# Variants of an antibody Fv against a uL30-like domain protein

The target was large ribosomal subunit protein uL30-like ferredoxin-like fold domain-containing protein.

Target sequence: MSPERLSQSVPDKHSLAFVIRMEKIEGVSLLVKSTIMKLGLKKLFSGVFVKVTPQSMRMLRTVEPYVTCGFPNLKSVRELILKRGQAKINNKTVPLTDNTVIEEHLGQFGVICLEDLIHEIAFPGKHFQQISSFLCPFHLSVARHATKNRVGFLKGMGSPGCRGDRINQLIRQLN

Starting Fv, with heavy (HC) and light (LC) chains each numbered sequentially: VH: QITLKESGPTLVKPTQTLTLTCTFSGFSFSTDEVSLSWIRQPPGKALEWLASIYYDDDKRYNPSLKSRLTVTKDTSKNQVVLTMTNMDPVDTATYYCARLDVDGEIYWGQGTLVTVSS VL: DIQMTQSPSSLSTSVGDRVTITCRASQDIHRFLAWYQQKPGKAPKLLIYDATSLQSGVASRFSGSGSGTDFTFTISSLQPEDVATYFCQQDRTGRWTFGQGTKLEIK

Modelled complex:
Amino acid sequence: MSPERLSQSVPDKHSLAFVIRMEKIEGVSLLVKSTIMKLGLKKLFSGVFVKVTPQSMRMLRTVEPYVTCGFPNLKSVRELILKRGQAKINNKTVPLTDNTVIEEHLGQFGVICLEDLIHEIAFPGKHFQQISSFLCPFHLSVARHATKNRVGFLKGMGSPGCRGDRINQLIRQLN
Amino acid sequence: QITLKESGPTLVKPTQTLTLTCTFSGFSFSTDEVSLSWIRQPPGKALEWLASIYYDDDKRYNPSLKSRLTVTKDTSKNQVVLTMTNMDPVDTATYYCARLDVDGEIYWGQGTLVTVSS
Amino acid sequence: DIQMTQSPSSLSTSVGDRVTITCRASQDIHRFLAWYQQKPGKAPKLLIYDATSLQSGVASRFSGSGSGTDFTFTISSLQPEDVATYFCQQDRTGRWTFGQGTKLEIK
Repeated sequence: MSPERLSQSVPDKHSLAFVIRMEKIEGVSLLVKSTIMKLGLKKLFSGVFVKVTPQSMRMLRTVEPYVTCGFPNLKSVRELILKRGQAKINNKTVPLTDNTVIEEHLGQFGVICLEDLIHEIAFPGKHFQQISSFLCPFHLSVARHATKNRVGFLKGMGSPGCRGDRINQLIRQLN
Repeated sequence: QITLKESGPTLVKPTQTLTLTCTFSGFSFSTDEVSLSWIRQPPGKALEWLASIYYDDDKRYNPSLKSRLTVTKDTSKNQVVLTMTNMDPVDTATYYCARLDVDGEIYWGQGTLVTVSS
Repeated sequence: DIQMTQSPSSLSTSVGDRVTITCRASQDIHRFLAWYQQKPGKAPKLLIYDATSLQSGVASRFSGSGSGTDFTFTISSLQPEDVATYFCQQDRTGRWTFGQGTKLEIK
């Protein structure tokens, strides 16, 4: 029986990230431009769920100066999908209010209602790519509870980089 | 196999306009997310980036030379053209085209020497 | 505009020695830095991209490190075929700037 080799300070493993575009991408390099588009972050302050994999982490490193990211908890995932969840069906954006629509498109993956969708996003499995591609990017609001006199405050909320678990605070402010 | 070849005049008189063409094969702007860039190197000196054109016709220019530069592409001919106005002897250099892809790979042409003199 | 300052400008050392070249950016370029080798009469050859990633087909004795503004290129054991000029290049904004180069020679 081989002894296990353990890392002394391994951080908690996370399977899901949420990525929000915080910067304009006019005048960026080819690699950054293409990666932002592959992530679906076409608009400023849009957000997407990303399954944590070696490839997706490389993509996030590439776009790191232009996005903020972190590890959303179940509450944040639920609140985003309930408040702002939309699907793209036949090139049209529709709210996620009808479970029969969810079952029609995702039933083959065992997703028949909104709670199934929330669960499969929050806990990524083998069908994450197909399930997450059903969702439109989230369009977040930075000024819902602020006035123009708080512009500097809003800039601090959208700082680039990874926030770890602190992304949940930002999500509540922008959702 | 990706190839790039620079072509154009090797001798230009001061004040004339230089037109260089990069002819390429092994990729296409219609199917590939790439950029093509022009870079020059005066003899014995550092490289200087001039301009880039992206697959979607987005363009970037060296700010110090922007007023003198135009870059265009012809997707059907697999060509990119650089035009540089008001040439001066200090513009004597080897001119390269280079192709960058989304994986960060870059392919250089062999370069063409352009001499600017009376 | 982002300036790249490379050091040293020339270096003479022996086969088997460790070679270190540095680049400093005038502003934060994160990891958007490449290292090139150029031999006389030839186009530049990419060695390192993304500050630390070795290009396919490049010998493992070459490496890069750093992020932000300070970057280092290393040849772990110099070989005779490594005589060349080496330079860094930044591409944070799609507007490239190059270091002035380091001419590497063998004693």

All structures were predicted, and every binding outcome was computed from them rather than measured.

## 1. HC D58F

Upon the HC D58F replacement, the complex was predicted to form far less readily. The aspartate had made a salt bridge with target K33, which phenylalanine could not supply. Losing this charge pair was a plausible cause, although the variant could not be placed reliably on the target. The starting design remained the reference.

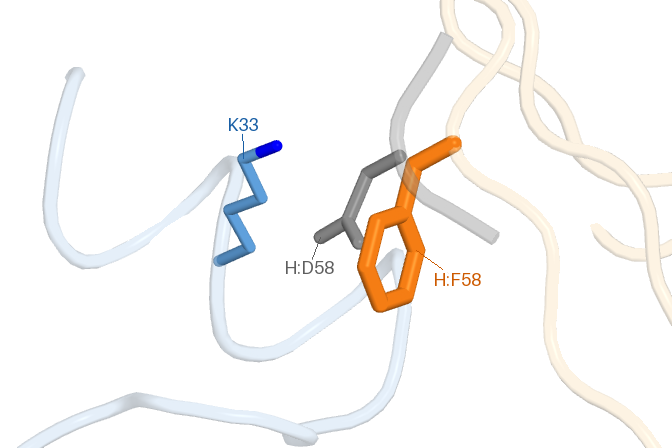
HC D58F beside target K33, with the old side chain gray, the new one orange and the target residue blue. Only one of the repeated predictions is pictured each time, with dashes for its possible hydrogen bonds; only those that persist from model to model count as bonds in the text.

## 2. HC Y54L

Once HC Y54L was in the sequence, predicted affinity was far higher. Tyrosine had hydrogen-bonded to the backbone of target V28 and L30 and rested against S29, L30 and K33. Leucine kept only the packing with L30 and K33, and the pose shifted, bringing HC E33 against target M37. The smaller nonpolar side chain may have allowed a fit that outweighed the lost hydrogen bonds. This variant became the reference.

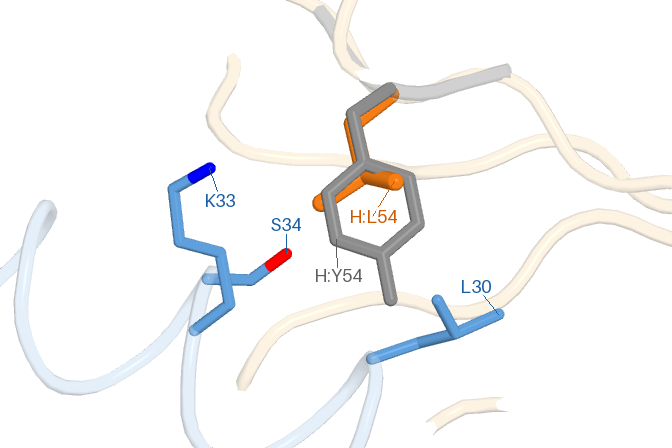
HC Y54L with target L30, K33 and S34, the old binder superimposed on the new pose.

## 3. LC H30Y

LC H30Y was expected to improve binding. In the shifted pose, histidine had no lasting contact with the target, whereas tyrosine lay against target P65. Aromatic rings pack well on proline, which probably explained the gain despite a few HC contacts lost elsewhere. The replacement was carried forward.

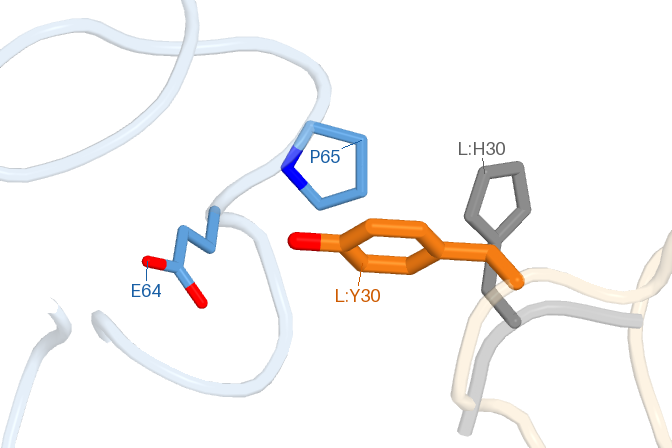
LC H30Y with target E64 and P65.

## 4. LC G94D

In this binder, LC G94D reduced predicted binding. Glycine had only grazed target V28, S29 and L30; aspartate made main-chain hydrogen bonds with G27 and V28 and touched G27 and L30. However, HC R60 lost its hold on target V28 and L30, suggesting that the added side chain displaced more valuable interactions. Glycine was retained.

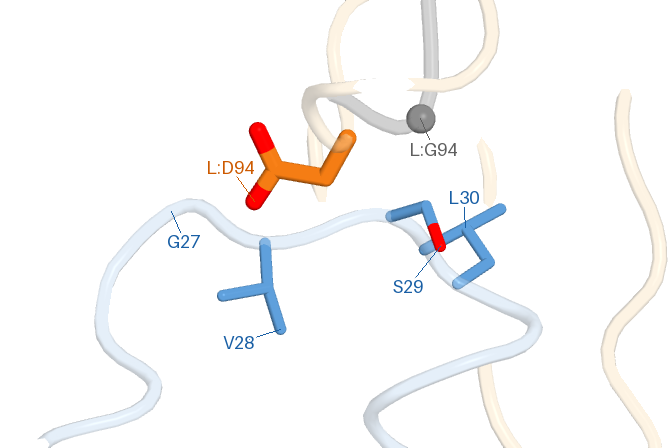
LC G94D with target G27, V28, S29 and L30.

## 5. LC S53A

The LC S53A variant was compared with the reference, and its predicted binding was judged equivalent. Removing the hydroxyl eliminated a hydrogen bond to target R61, so that bond apparently contributed little. The reference kept its serine.

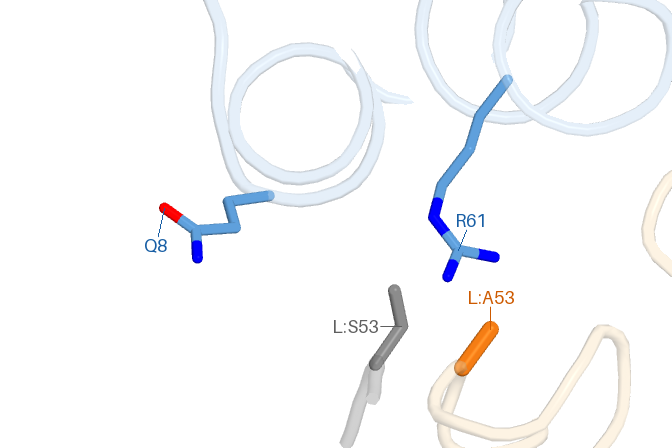
LC S53A with target Q8 and R61.

## 6. LC R92F

With LC R92F, the modelled complex seemed more loosely bound. Both residues made the same main-chain hydrogen bond with target S29, and the contacts did not explain the decline. The replacement was discarded.

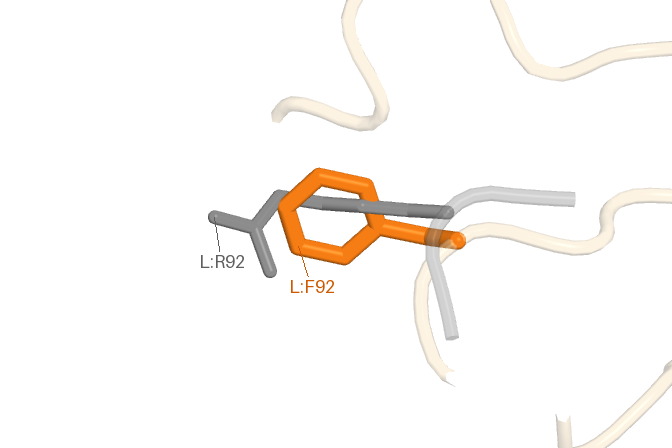
LC R92F, with no target residue near enough to be drawn.

## 7. LC Y49L and LC D91T

Upon combining LC Y49L and LC D91T, the complex was predicted to form far less readily. The framework tyrosine had only brushed target R58, while the aspartate had packed against target S29. No dependable pose emerged, and the loss could not be assigned to either replacement. Neither was kept.

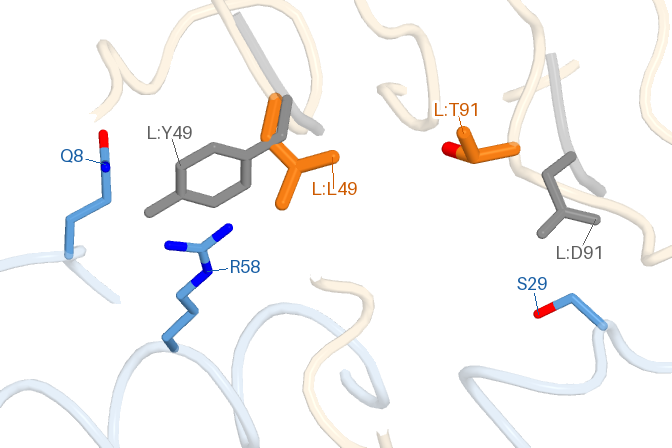
LC Y49L and LC D91T superimposed on the earlier pose, with target Q8, S29 and R58.

## 8. LC R31K and LC R92M

Once LC R31K and LC R92M were in the sequence, computed affinity was lower. Lysine preserved the salt bridge with target E64 and hydrogen-bonded to the backbone of target R61, against which arginine had packed. Methionine kept the main-chain bond with target S29. LC D50 and LC T52 lost hydrogen bonds to target R61, which may have mattered, but so may the removal of LC R92, given trial 6. The reference was unchanged.

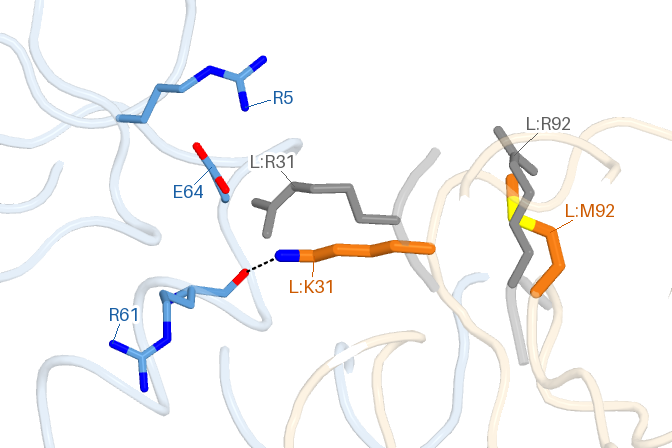
LC R31K and LC R92M with target R5, R61 and E64.

## 9. HC Y55H

HC Y55H was expected to leave binding about as it was. Histidine packed against target M37, which tyrosine had scarcely reached, but the closer contact brought no evident benefit. Tyrosine stayed.

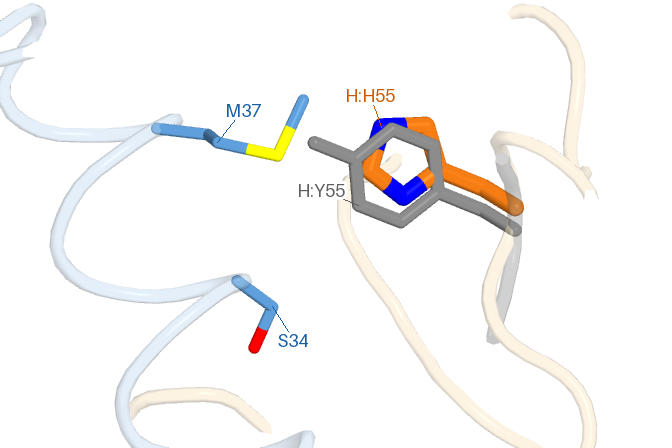
HC Y55H with target S34 and M37.

## 10. HC L54Y and LC Y49T

In this binder, HC L54Y with LC Y49T greatly reduced predicted binding. The pair removed the leucine lying against target L30 and K33 and the tyrosine near target R58, leaving the pose uncertain. Reversing trial 2 probably contributed, although the two effects were not separated. Both replacements were dropped.

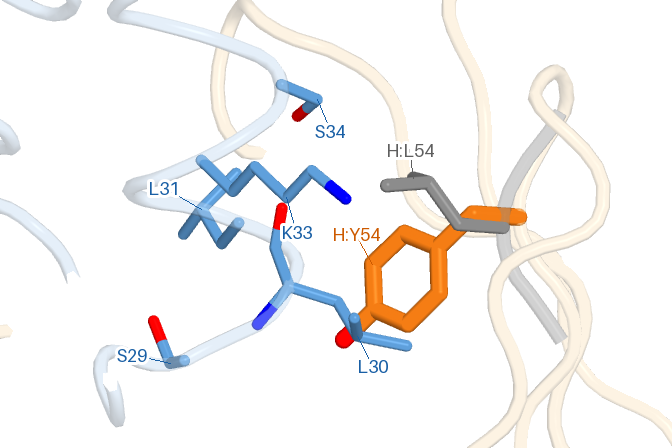
HC L54Y superimposed on the earlier pose, with target S29, L30, L31, K33 and S34.

## 11. HC R60I

The HC R60I variant was assessed against the reference, and its predicted binding was judged worse. Arginine had hydrogen-bonded to the backbone of target V28 and packed against L30. Isoleucine, shorter and without a side-chain donor, only skimmed target L30, which likely accounted for the loss. Arginine was retained.

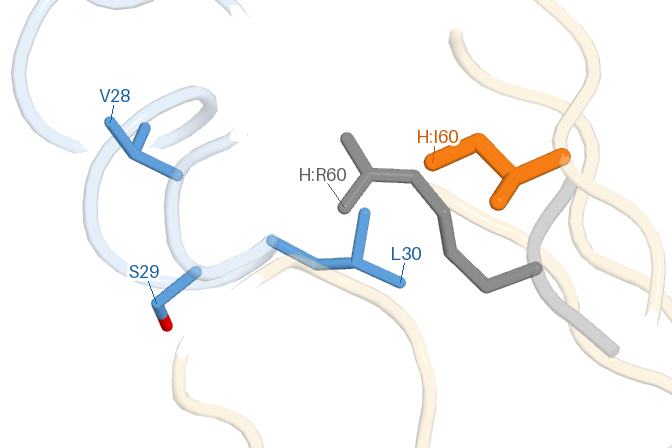
HC R60I with target V28, S29 and L30.

## 12. HC V102Y and HC G104H

With HC V102Y and HC G104H, the modelled complex seemed more tightly bound. Both lay in CDR-H3. Valine had contacted target S34, T35 and K38; tyrosine covered T35, K38 and M59 and added a backbone hydrogen bond to T35. Glycine had hardly met target L31, whereas histidine packed against it and hydrogen-bonded to target T62. The larger residues appeared to fill space along the target's helices, though neither could be credited alone. The pair entered the reference.

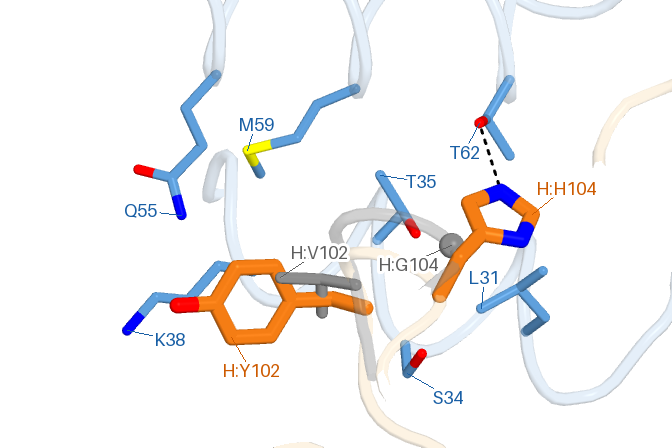
HC V102Y and HC G104H with target residues including L31, T35, K38, M59 and T62.

## 13. HC R60L

Upon the HC R60L replacement, the complex was predicted to form less readily. Leucine maintained packing with target L30 but lost the hydrogen bond to V28, and the salt bridge between HC E33 and target K38 also disappeared. Nonpolar contact alone thus seemed insufficient here, and the reference stood.

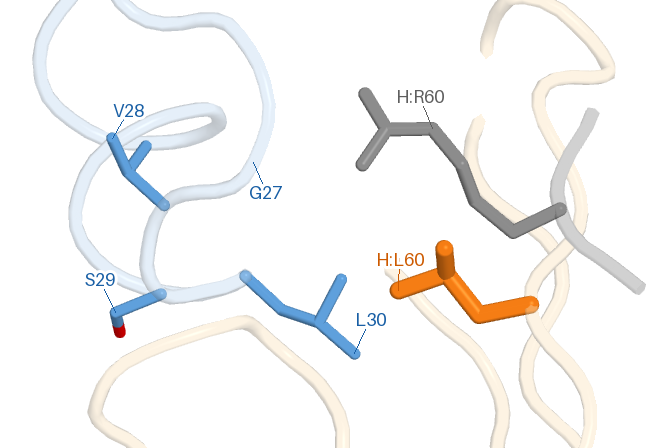
HC R60L with target G27, V28, S29 and L30.

## 14. HC R60P and LC T93S

Once HC R60P and LC T93S were in the sequence, predicted affinity was lower. Proline lost the bond to target V28 and most contact with L30, while serine, like threonine, only grazed target G27, V28 and S29. Trials 11 and 13 made the missing arginine the likelier cause, though it was not isolated here. Neither replacement was adopted.

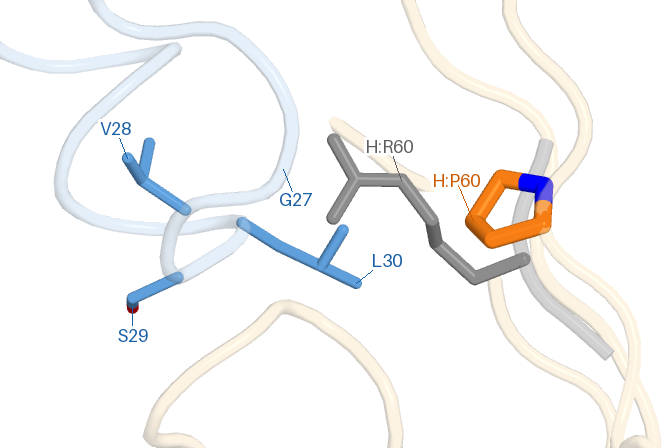
HC R60P with target G27, V28, S29 and L30.

## The best design and what the predictions favored

The best design, from trial 12, carried HC Y54L, HC V102Y, HC G104H and LC H30Y. It had a confidently modelled interface and was predicted to bind far better than the start.

Final sequence: VH: QITLKESGPTLVKPTQTLTLTCTFSGFSFSTDEVSLSWIRQPPGKALEWLASILYDDDKRYNPSLKSRLTVTKDTSKNQVVLTMTNMDPVDTATYYCARLDYDHEIYWGQGTLVTVSS VL: DIQMTQSPSSLSTSVGDRVTITCRASQDIYRFLAWYQQKPGKAPKLLIYDATSLQSGVASRFSGSGSGTDFTFTISSLQPEDVATYFCQQDRTGRWTFGQGTKLEIK

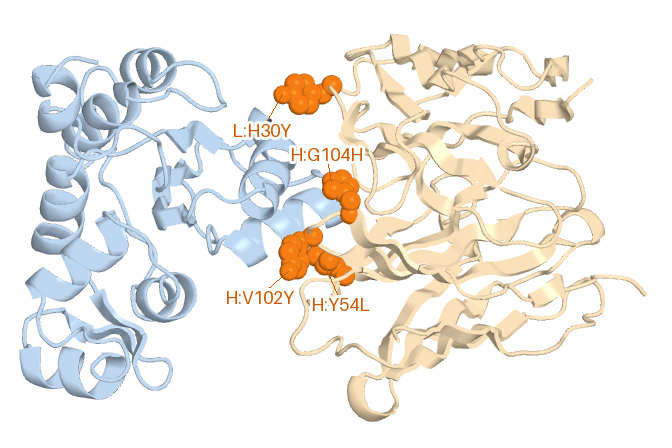
The final complex, with the target pale blue, the binder pale orange and side chains differing from the start as orange spheres.

Around target V28, L30 and K33, the predictions favored nonpolar packing flanked by polar anchors: leucine rather than tyrosine at HC 54, acidic residues at HC 56 and HC 58 to pair with target K33, and arginine at HC 60 to reach the target backbone. Along the helices, they favored tyrosine at HC 102 together with histidine at HC 104, and tyrosine at LC 30 against target P65. HC E33, HC D103 and LC R31 supplied complementary charges for target K38, R58 and E64, respectively, although none was tested alone.

The predictions disfavored phenylalanine at HC 58, nonpolar residues at HC 60 or LC 92, and aspartate in place of LC G94. Both pairs that replaced LC Y49 fared far worse, which argued for caution there, whereas LC S53A and HC Y55H were tolerated. Overall, added contacts appeared most useful when they left the anchors on target V28 and K33 intact.